Nanobody design against a resolvase-type recombinase domain

The binder covered a patch of the target where the ends of two helices lay beside a short strand and connecting loops. This surface offered acidic and basic side chains, exposed backbone groups and some nonpolar area. The target was a resolvase/invertase-type recombinase catalytic domain-containing protein from Actinomycetes, and the binder was a nanobody (VHH), numbered here sequentially along its chain.

Target sequence: MSRLYLDEHKARGYIVVATEVADADVTSVRRDVMSLRMKGQSRIHFTKESDRRRRVILSELIRTGVRSHVYVSSAKHDEVARDECLSALIGDVSRLGVTHIVLERDDSIVKFDRRILFREIAAQGLGPSAIQYSHERSRDEPLLWISDAIAWSYGRGGEWRDRIDPLCTSIKVVP

Starting nanobody: DVQLVESGGGLVQPGGSLRLSCAASESLSNFNNMAWYRQGPGEQRELVAVISLRGNTYYADSVKGRFTISRDNAKNMVYLLMSNLRPEDTAVYYCNRQNIPPWGQGTQVTVSS

At the start, the nanobody's CDR1 hydrogen-bonded to the target backbone around Pro166, CDR2 reached from Asp162 and Asp165 across to Ile62 and Arg63, and CDR3 lay against Arg67. A script made each candidate by swapping residues in the parent sequence, the best design up to that point. Structures and outcomes alike came from a predictive model, with nothing measured in a lab. Throughout, swapped residues belong to the nanobody and the partners they contact belong to the target.

Candidate 1. Ser52Gln, in CDR2, was predicted to be strongly deleterious. The serine had packed against Asp165 and hydrogen-bonded to it, whereas the variant could not be placed reliably on the target. Glutamine can also donate hydrogen bonds, so the likely problem was its greater length at a close contact.

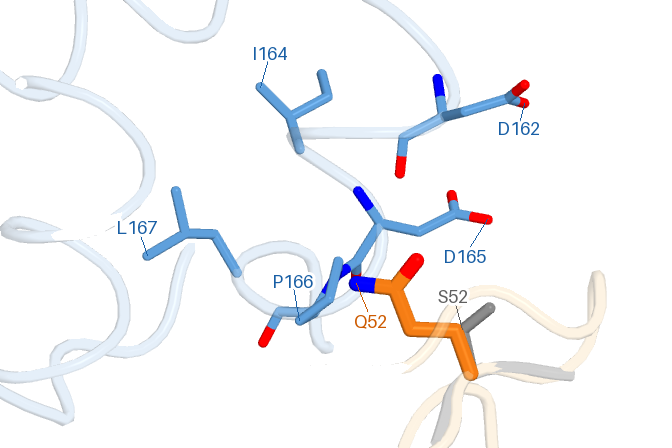
Ser52Gln overlaid on the parent's pose near Asp165 and Pro166, with the old side chain gray, the new one orange and target residues blue. Each close-up shows one of several predicted models, with close polar atoms joined by dashes; some don't hold up in repeat predictions, and the text doesn't count them.

Candidate 2. Asn32Ala/Tyr58Met/Gln98Asn was expected to hurt badly, and no dependable complex emerged. Asn32 in CDR1 had bonded to the backbone of Asp165 and Cys168, Tyr58 in CDR2 had rested on Ile62, Arg63 and Pro166, and Gln98 in CDR3 had bonded to Thr169 and the Pro166 backbone. With all three loops altered, no single swap could be blamed.

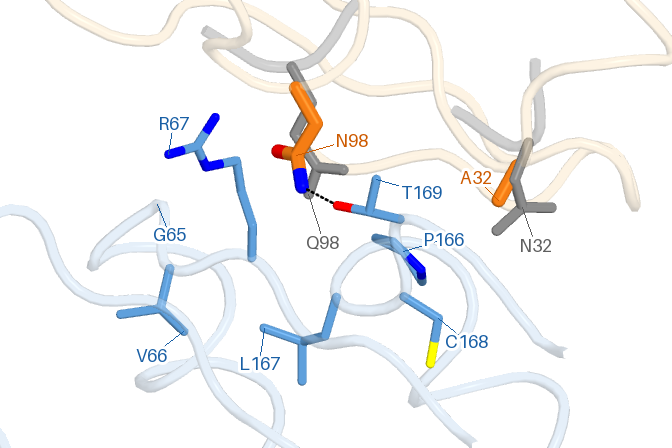
Gln98Asn and Asn32Ala, with target Arg67, Pro166, Cys168 and Thr169.

Candidate 3. For Ser52Asn/Arg54Leu, the predicted effect was sharply negative, and the binding position became uncertain. Arg54 in CDR2 had formed salt bridges with Asp162 and Asp165, despite lying near the like-charged Arg161. Leucine cannot pair with aspartate, but crowding from the larger residue at 52 was also a possible cause.

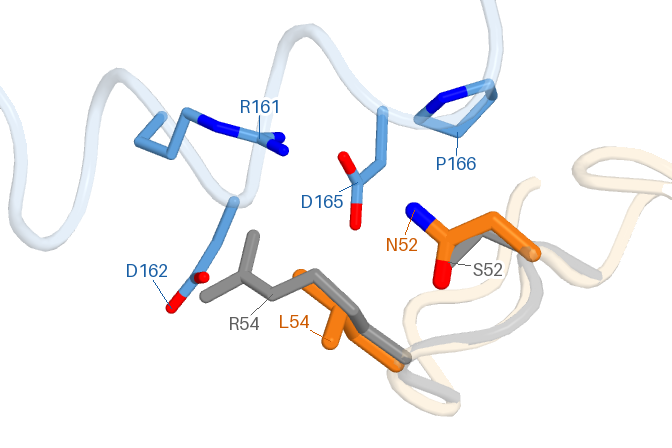
Arg54Leu and Ser52Asn overlaid on the parent's pose beside target Arg161, Asp162 and Asp165.

Candidate 4. Asn32Met/Ile100Pro was predicted to be neutral. Methionine traded the asparagine's backbone hydrogen bonds for packing on Thr169, Ser170 and Ile171, while proline in CDR3 only grazed Arg67, where isoleucine had packed. Gln98 also lost its bond to Thr169. Gains and losses may have cancelled, and the parent sequence was kept.

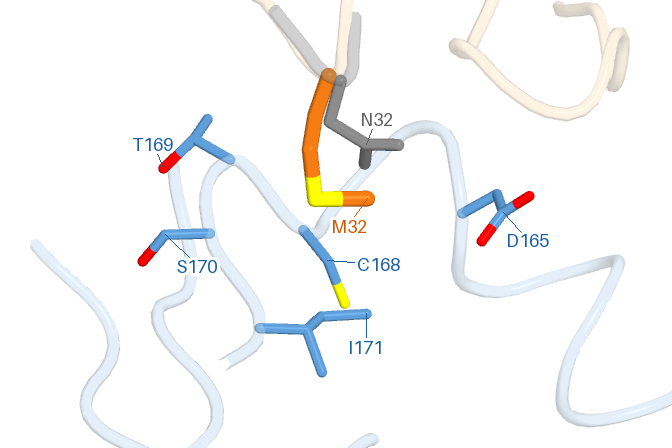
Asn32Met, with target Asp165, Cys168, Thr169, Ser170 and Ile171.

Candidate 5. Ser52Asn/Tyr58Gln was predicted to weaken binding greatly and gave no trustworthy arrangement. It enlarged the serine beside Asp165 and replaced the ring lying on Ile62 and Pro166 with a flexible polar chain. Either change could have been responsible.

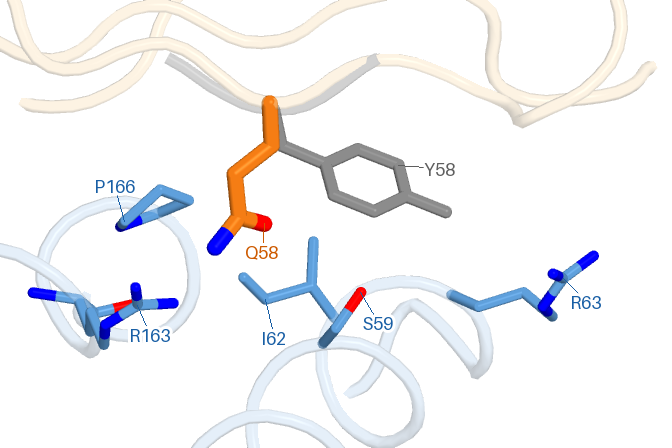
Tyr58Gln overlaid on the parent's pose near target Ile62, Arg63 and Pro166.

Candidate 6. Tyr58His alone was predicted to be severely damaging, again leaving the complex ill defined. Histidine is aromatic, but smaller and more polar than tyrosine. It was probably a poorer cover for the nonpolar surfaces of Ile62, Pro166 and the Arg63 side chain.

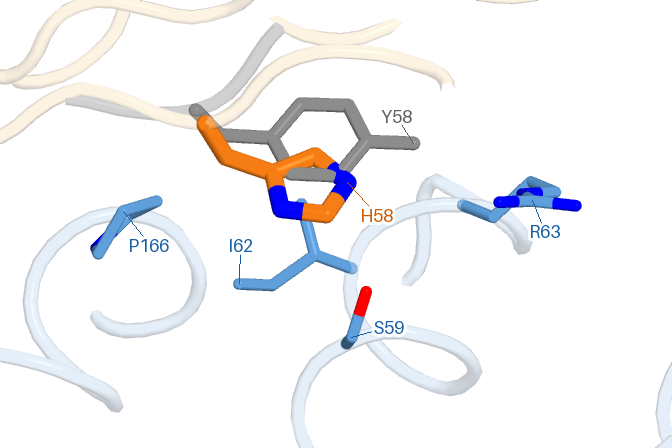
Tyr58His, with target Ser59, Ile62, Arg63 and Pro166.

Candidate 7. Asn33Ala/Ile100Arg was predicted to be beneficial. Alanine in CDR1 gave up hydrogen bonds to the backbone of Asp165, Pro166 and Cys168 but still packed on Pro166. Arg100 stayed against Arg67, despite their like charges, and added a salt bridge to Glu20. Nearby, Gln98 gained backbone bonds with Arg67 and Leu167, and Asn56 met Pro166 as Tyr58 left it. The smaller alanine may have let the loops resettle, though neither swap was tested alone. Both entered the parent sequence.

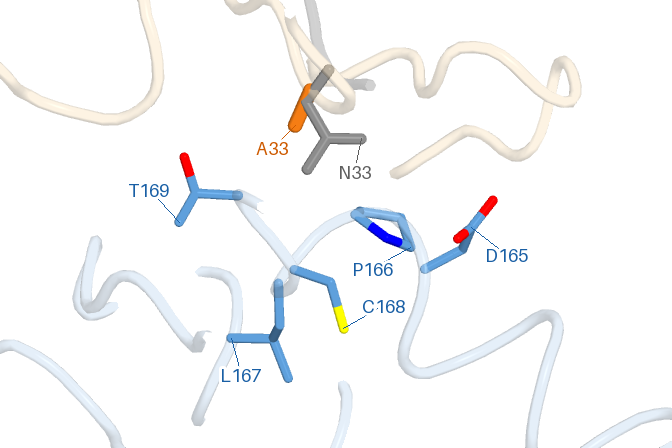
Asn33Ala beside the target stretch from Asp165 to Thr169.

Candidate 8. Asn32Ser/Ser52Asn was expected to hurt considerably, and no convincing complex was found. Both original residues had hydrogen-bonded to Asp165, Asn32 through the target backbone. Exchanging them preserved polarity but changed each side chain's reach, which may have spoiled the fit.

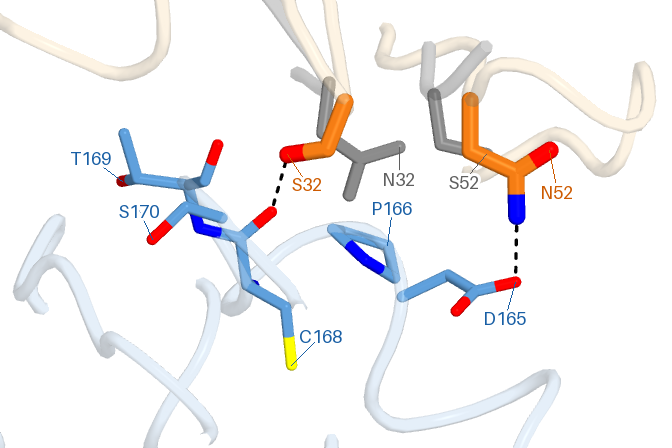
Asn32Ser and Ser52Asn, with target Asp165, Pro166 and Cys168.

Candidate 9. Ser52Gln, now in the updated parent sequence, was again predicted to be highly deleterious. The model could not settle on a placement, suggesting that the swaps at 33 and 100 had made no extra room beside Asp165.

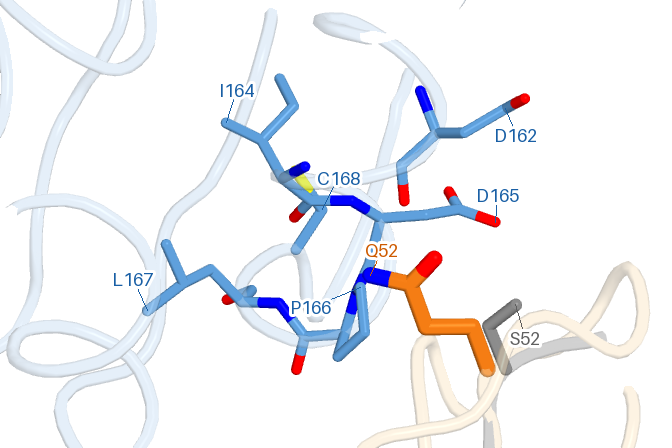
Ser52Gln overlaid on the parent's pose near target Asp162, Asp165 and Pro166.

Candidate 10. The predicted effect of Val50Arg/Ser52Gln was strongly negative, with no reliable binding position. Val50 in CDR2 had packed on Pro166, an unpromising site for a long, charged side chain. However, Ser52Gln had been very damaging by itself, so this candidate revealed little about the arginine.

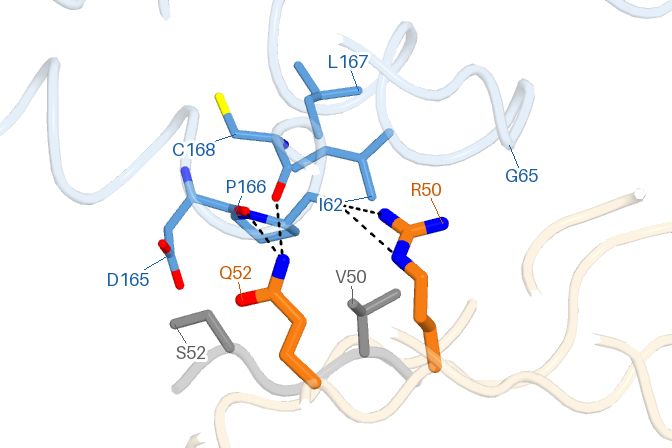
Val50Arg and Ser52Gln, with target Ile62, Asp165 and Pro166.

Candidate 11. Ser52His/Arg54Trp/Gln98Tyr was predicted to be very damaging and yielded no credible complex. Rings replaced the serine at Asp165, the arginine paired with Asp162 and Asp165, and the glutamine bonded to the backbone of Arg67, Pro166 and Leu167. Added bulk or lost polar contacts at any of these sites could have mattered.

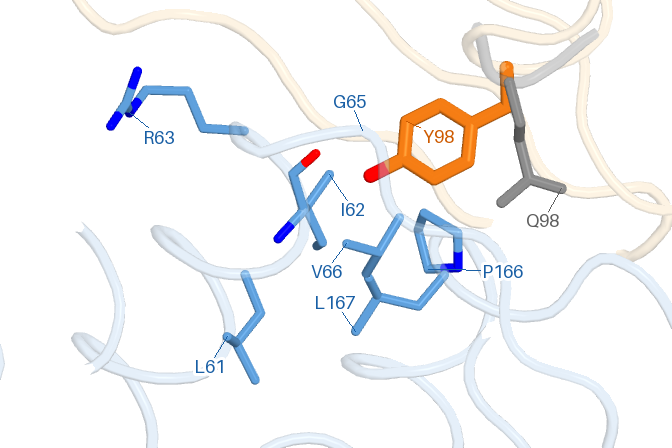
Gln98Tyr overlaid on the parent's pose near target Ile62, Gly65, Pro166 and Leu167.

Candidate 12. Gln98Tyr on its own was predicted to be advantageous. In place of the glutamine's contacts, tyrosine packed on Ile62, Gly65 and Leu167 and hydrogen-bonded to the Ile62 backbone. Its ring apparently suited the nonpolar surface between the two target segments, while its hydroxyl offered a polar anchor. Ser52 gained packing on Pro166 and Asn99 on Gly65, although Val50 and Asn56 drew away from Pro166 and Arg100 lost its salt bridge to Glu20. The swap was carried forward, and the result pointed to the CDR2 swaps as the trouble in candidate 11.

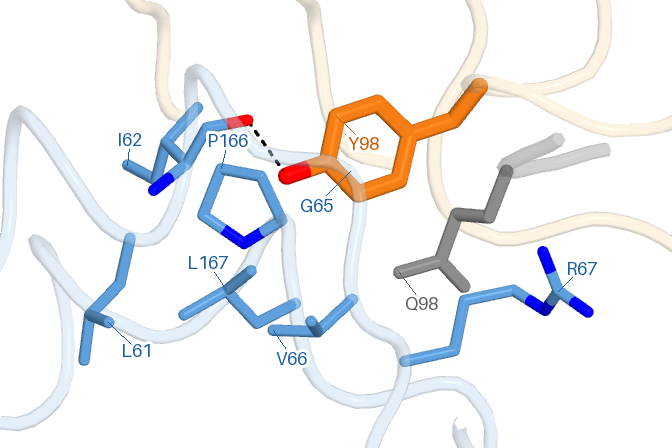
Gln98Tyr, with target Ile62, Gly65, Arg67 and Leu167.

Candidate 13. Arg54Ser/Asn99Gly was predicted to weaken binding markedly, leaving the placement in doubt. Arg54 no longer made salt bridges in this parent, while Asn99 in CDR3 packed on Gly65 and bonded through its backbone to Arg67. Glycine may have loosened that loop, though removing a positive charge near the aspartates could also have contributed.

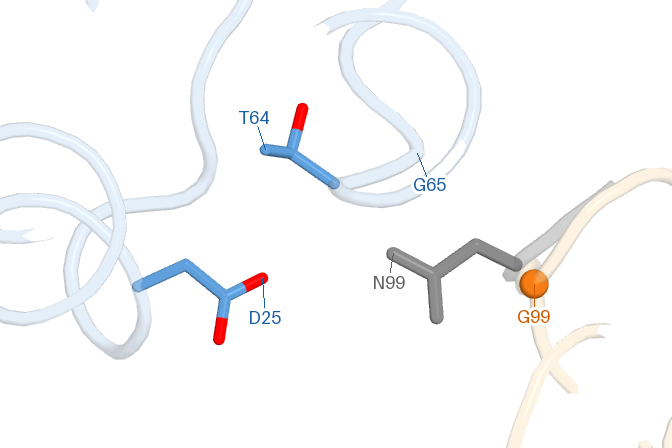
Asn99Gly overlaid on the parent's pose near target Asp25, Thr64 and Gly65.

Candidate 14. Val50Ile was expected to hurt substantially. Valine had only brushed Ile62 and Pro166, whereas isoleucine packed on Pro166, and Asn99 lost its packing on Gly65. These modest contact changes did not explain so large an effect.

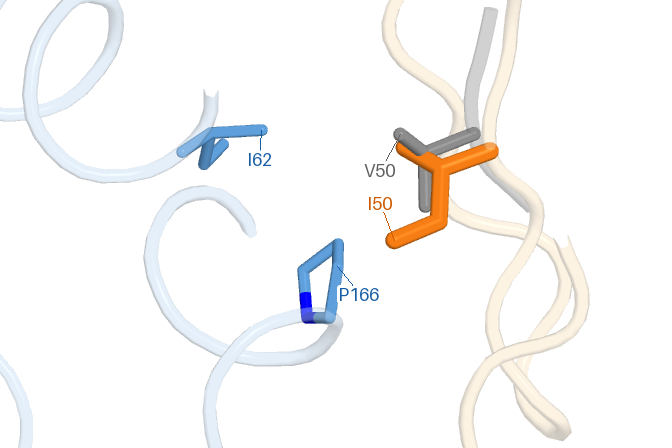
Val50Ile, with target Ile62 and Pro166.

Candidate 15. Asn32His/Arg54Lys/Tyr58Trp was predicted to strengthen binding. Histidine lost the bond to Cys168 but bonded to both the backbone and side chain of Asp165, packing on it and Pro166. Lysine avoided the like-charge approach to Arg161 and only just reached Asp165. Tyrosine had by now rested on Ser59 and Ile62; tryptophan kept those contacts, added Arg63 and hydrogen-bonded to Ser59. Framework Leu47 also met Arg63. Broader packing and less repulsion were plausible causes, but the swaps could not be credited separately. All three were kept.

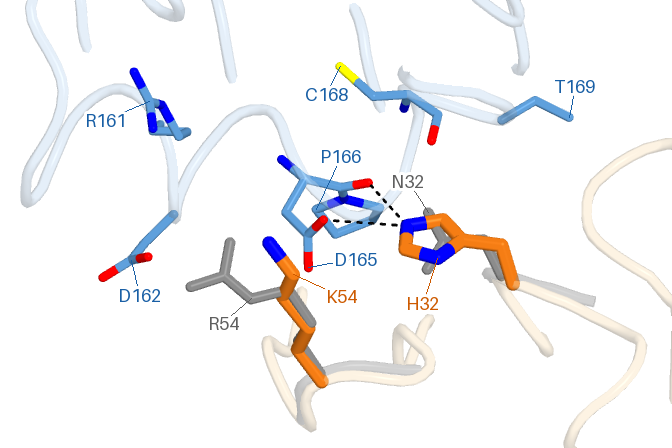
Asn32His and Arg54Lys, with target Arg161, Asp162, Asp165 and Pro166.

Candidate 16. Lys54Tyr/Asn56Tyr/Tyr98His was predicted to be strongly deleterious, and the nanobody shifted on the target. Tyr54 packed on Asp162, while Tyr56 in CDR2 lost the asparagine's bond to Asp165 and met Ile62, Asp162 and Arg163. His98 left the Ile62 and Gly65 site for Pro166, Cys168 and Thr169, and His32 lost its packing on Pro166. The new contacts apparently did not compensate for the displaced ones.

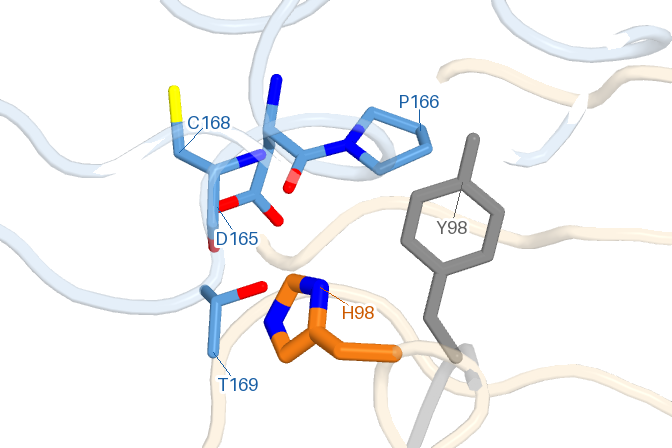
Tyr98His near target Pro166, Cys168 and Thr169, with the parent overlaid on the new pose.

Candidate 15 was therefore the best design, carrying Asn32His/Asn33Ala/Arg54Lys/Tyr58Trp/Gln98Tyr/Ile100Arg. Its interface was modelled with confidence, and its predicted binding was much better than that of the starting nanobody.

Final nanobody: DVQLVESGGGLVQPGGSLRLSCAASESLSNFHAMAWYRQGPGEQRELVAVISLKGNTWYADSVKGRFTISRDNAKNMVYLLMSNLRPEDTAVYYCNRYNRPPWGQGTQVTVSS

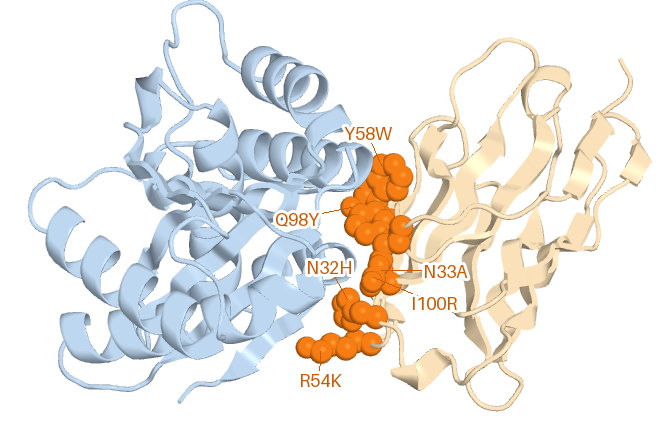
The final complex, with the target pale blue, the nanobody pale orange and side chains that differ from the start as orange spheres.

The predictions favored a binder that surrounded the target's Asp165 and Pro166 with closely fitted side chains: His32, Ser52 and Asn56 as hydrogen-bond donors to the aspartate, and Ala33 against the proline. Around the target's Ile62, they favored large aromatic residues able to hydrogen-bond, namely Trp58 toward Ser59 and Arg63, and Tyr98 toward Gly65 and Leu167. Tyr98 was the only gain traced to a single swap. The nanobody's Asn99 and Arg100 completed the interface along the target's Arg67.

The predictions argued most clearly against enlarging Ser52, since every candidate that did so fared far worse, and against histidine at 58 or isoleucine in place of Val50. More tentatively, because the swaps came in combinations, they favored keeping a positive charge at 54 and avoiding glycine at 99.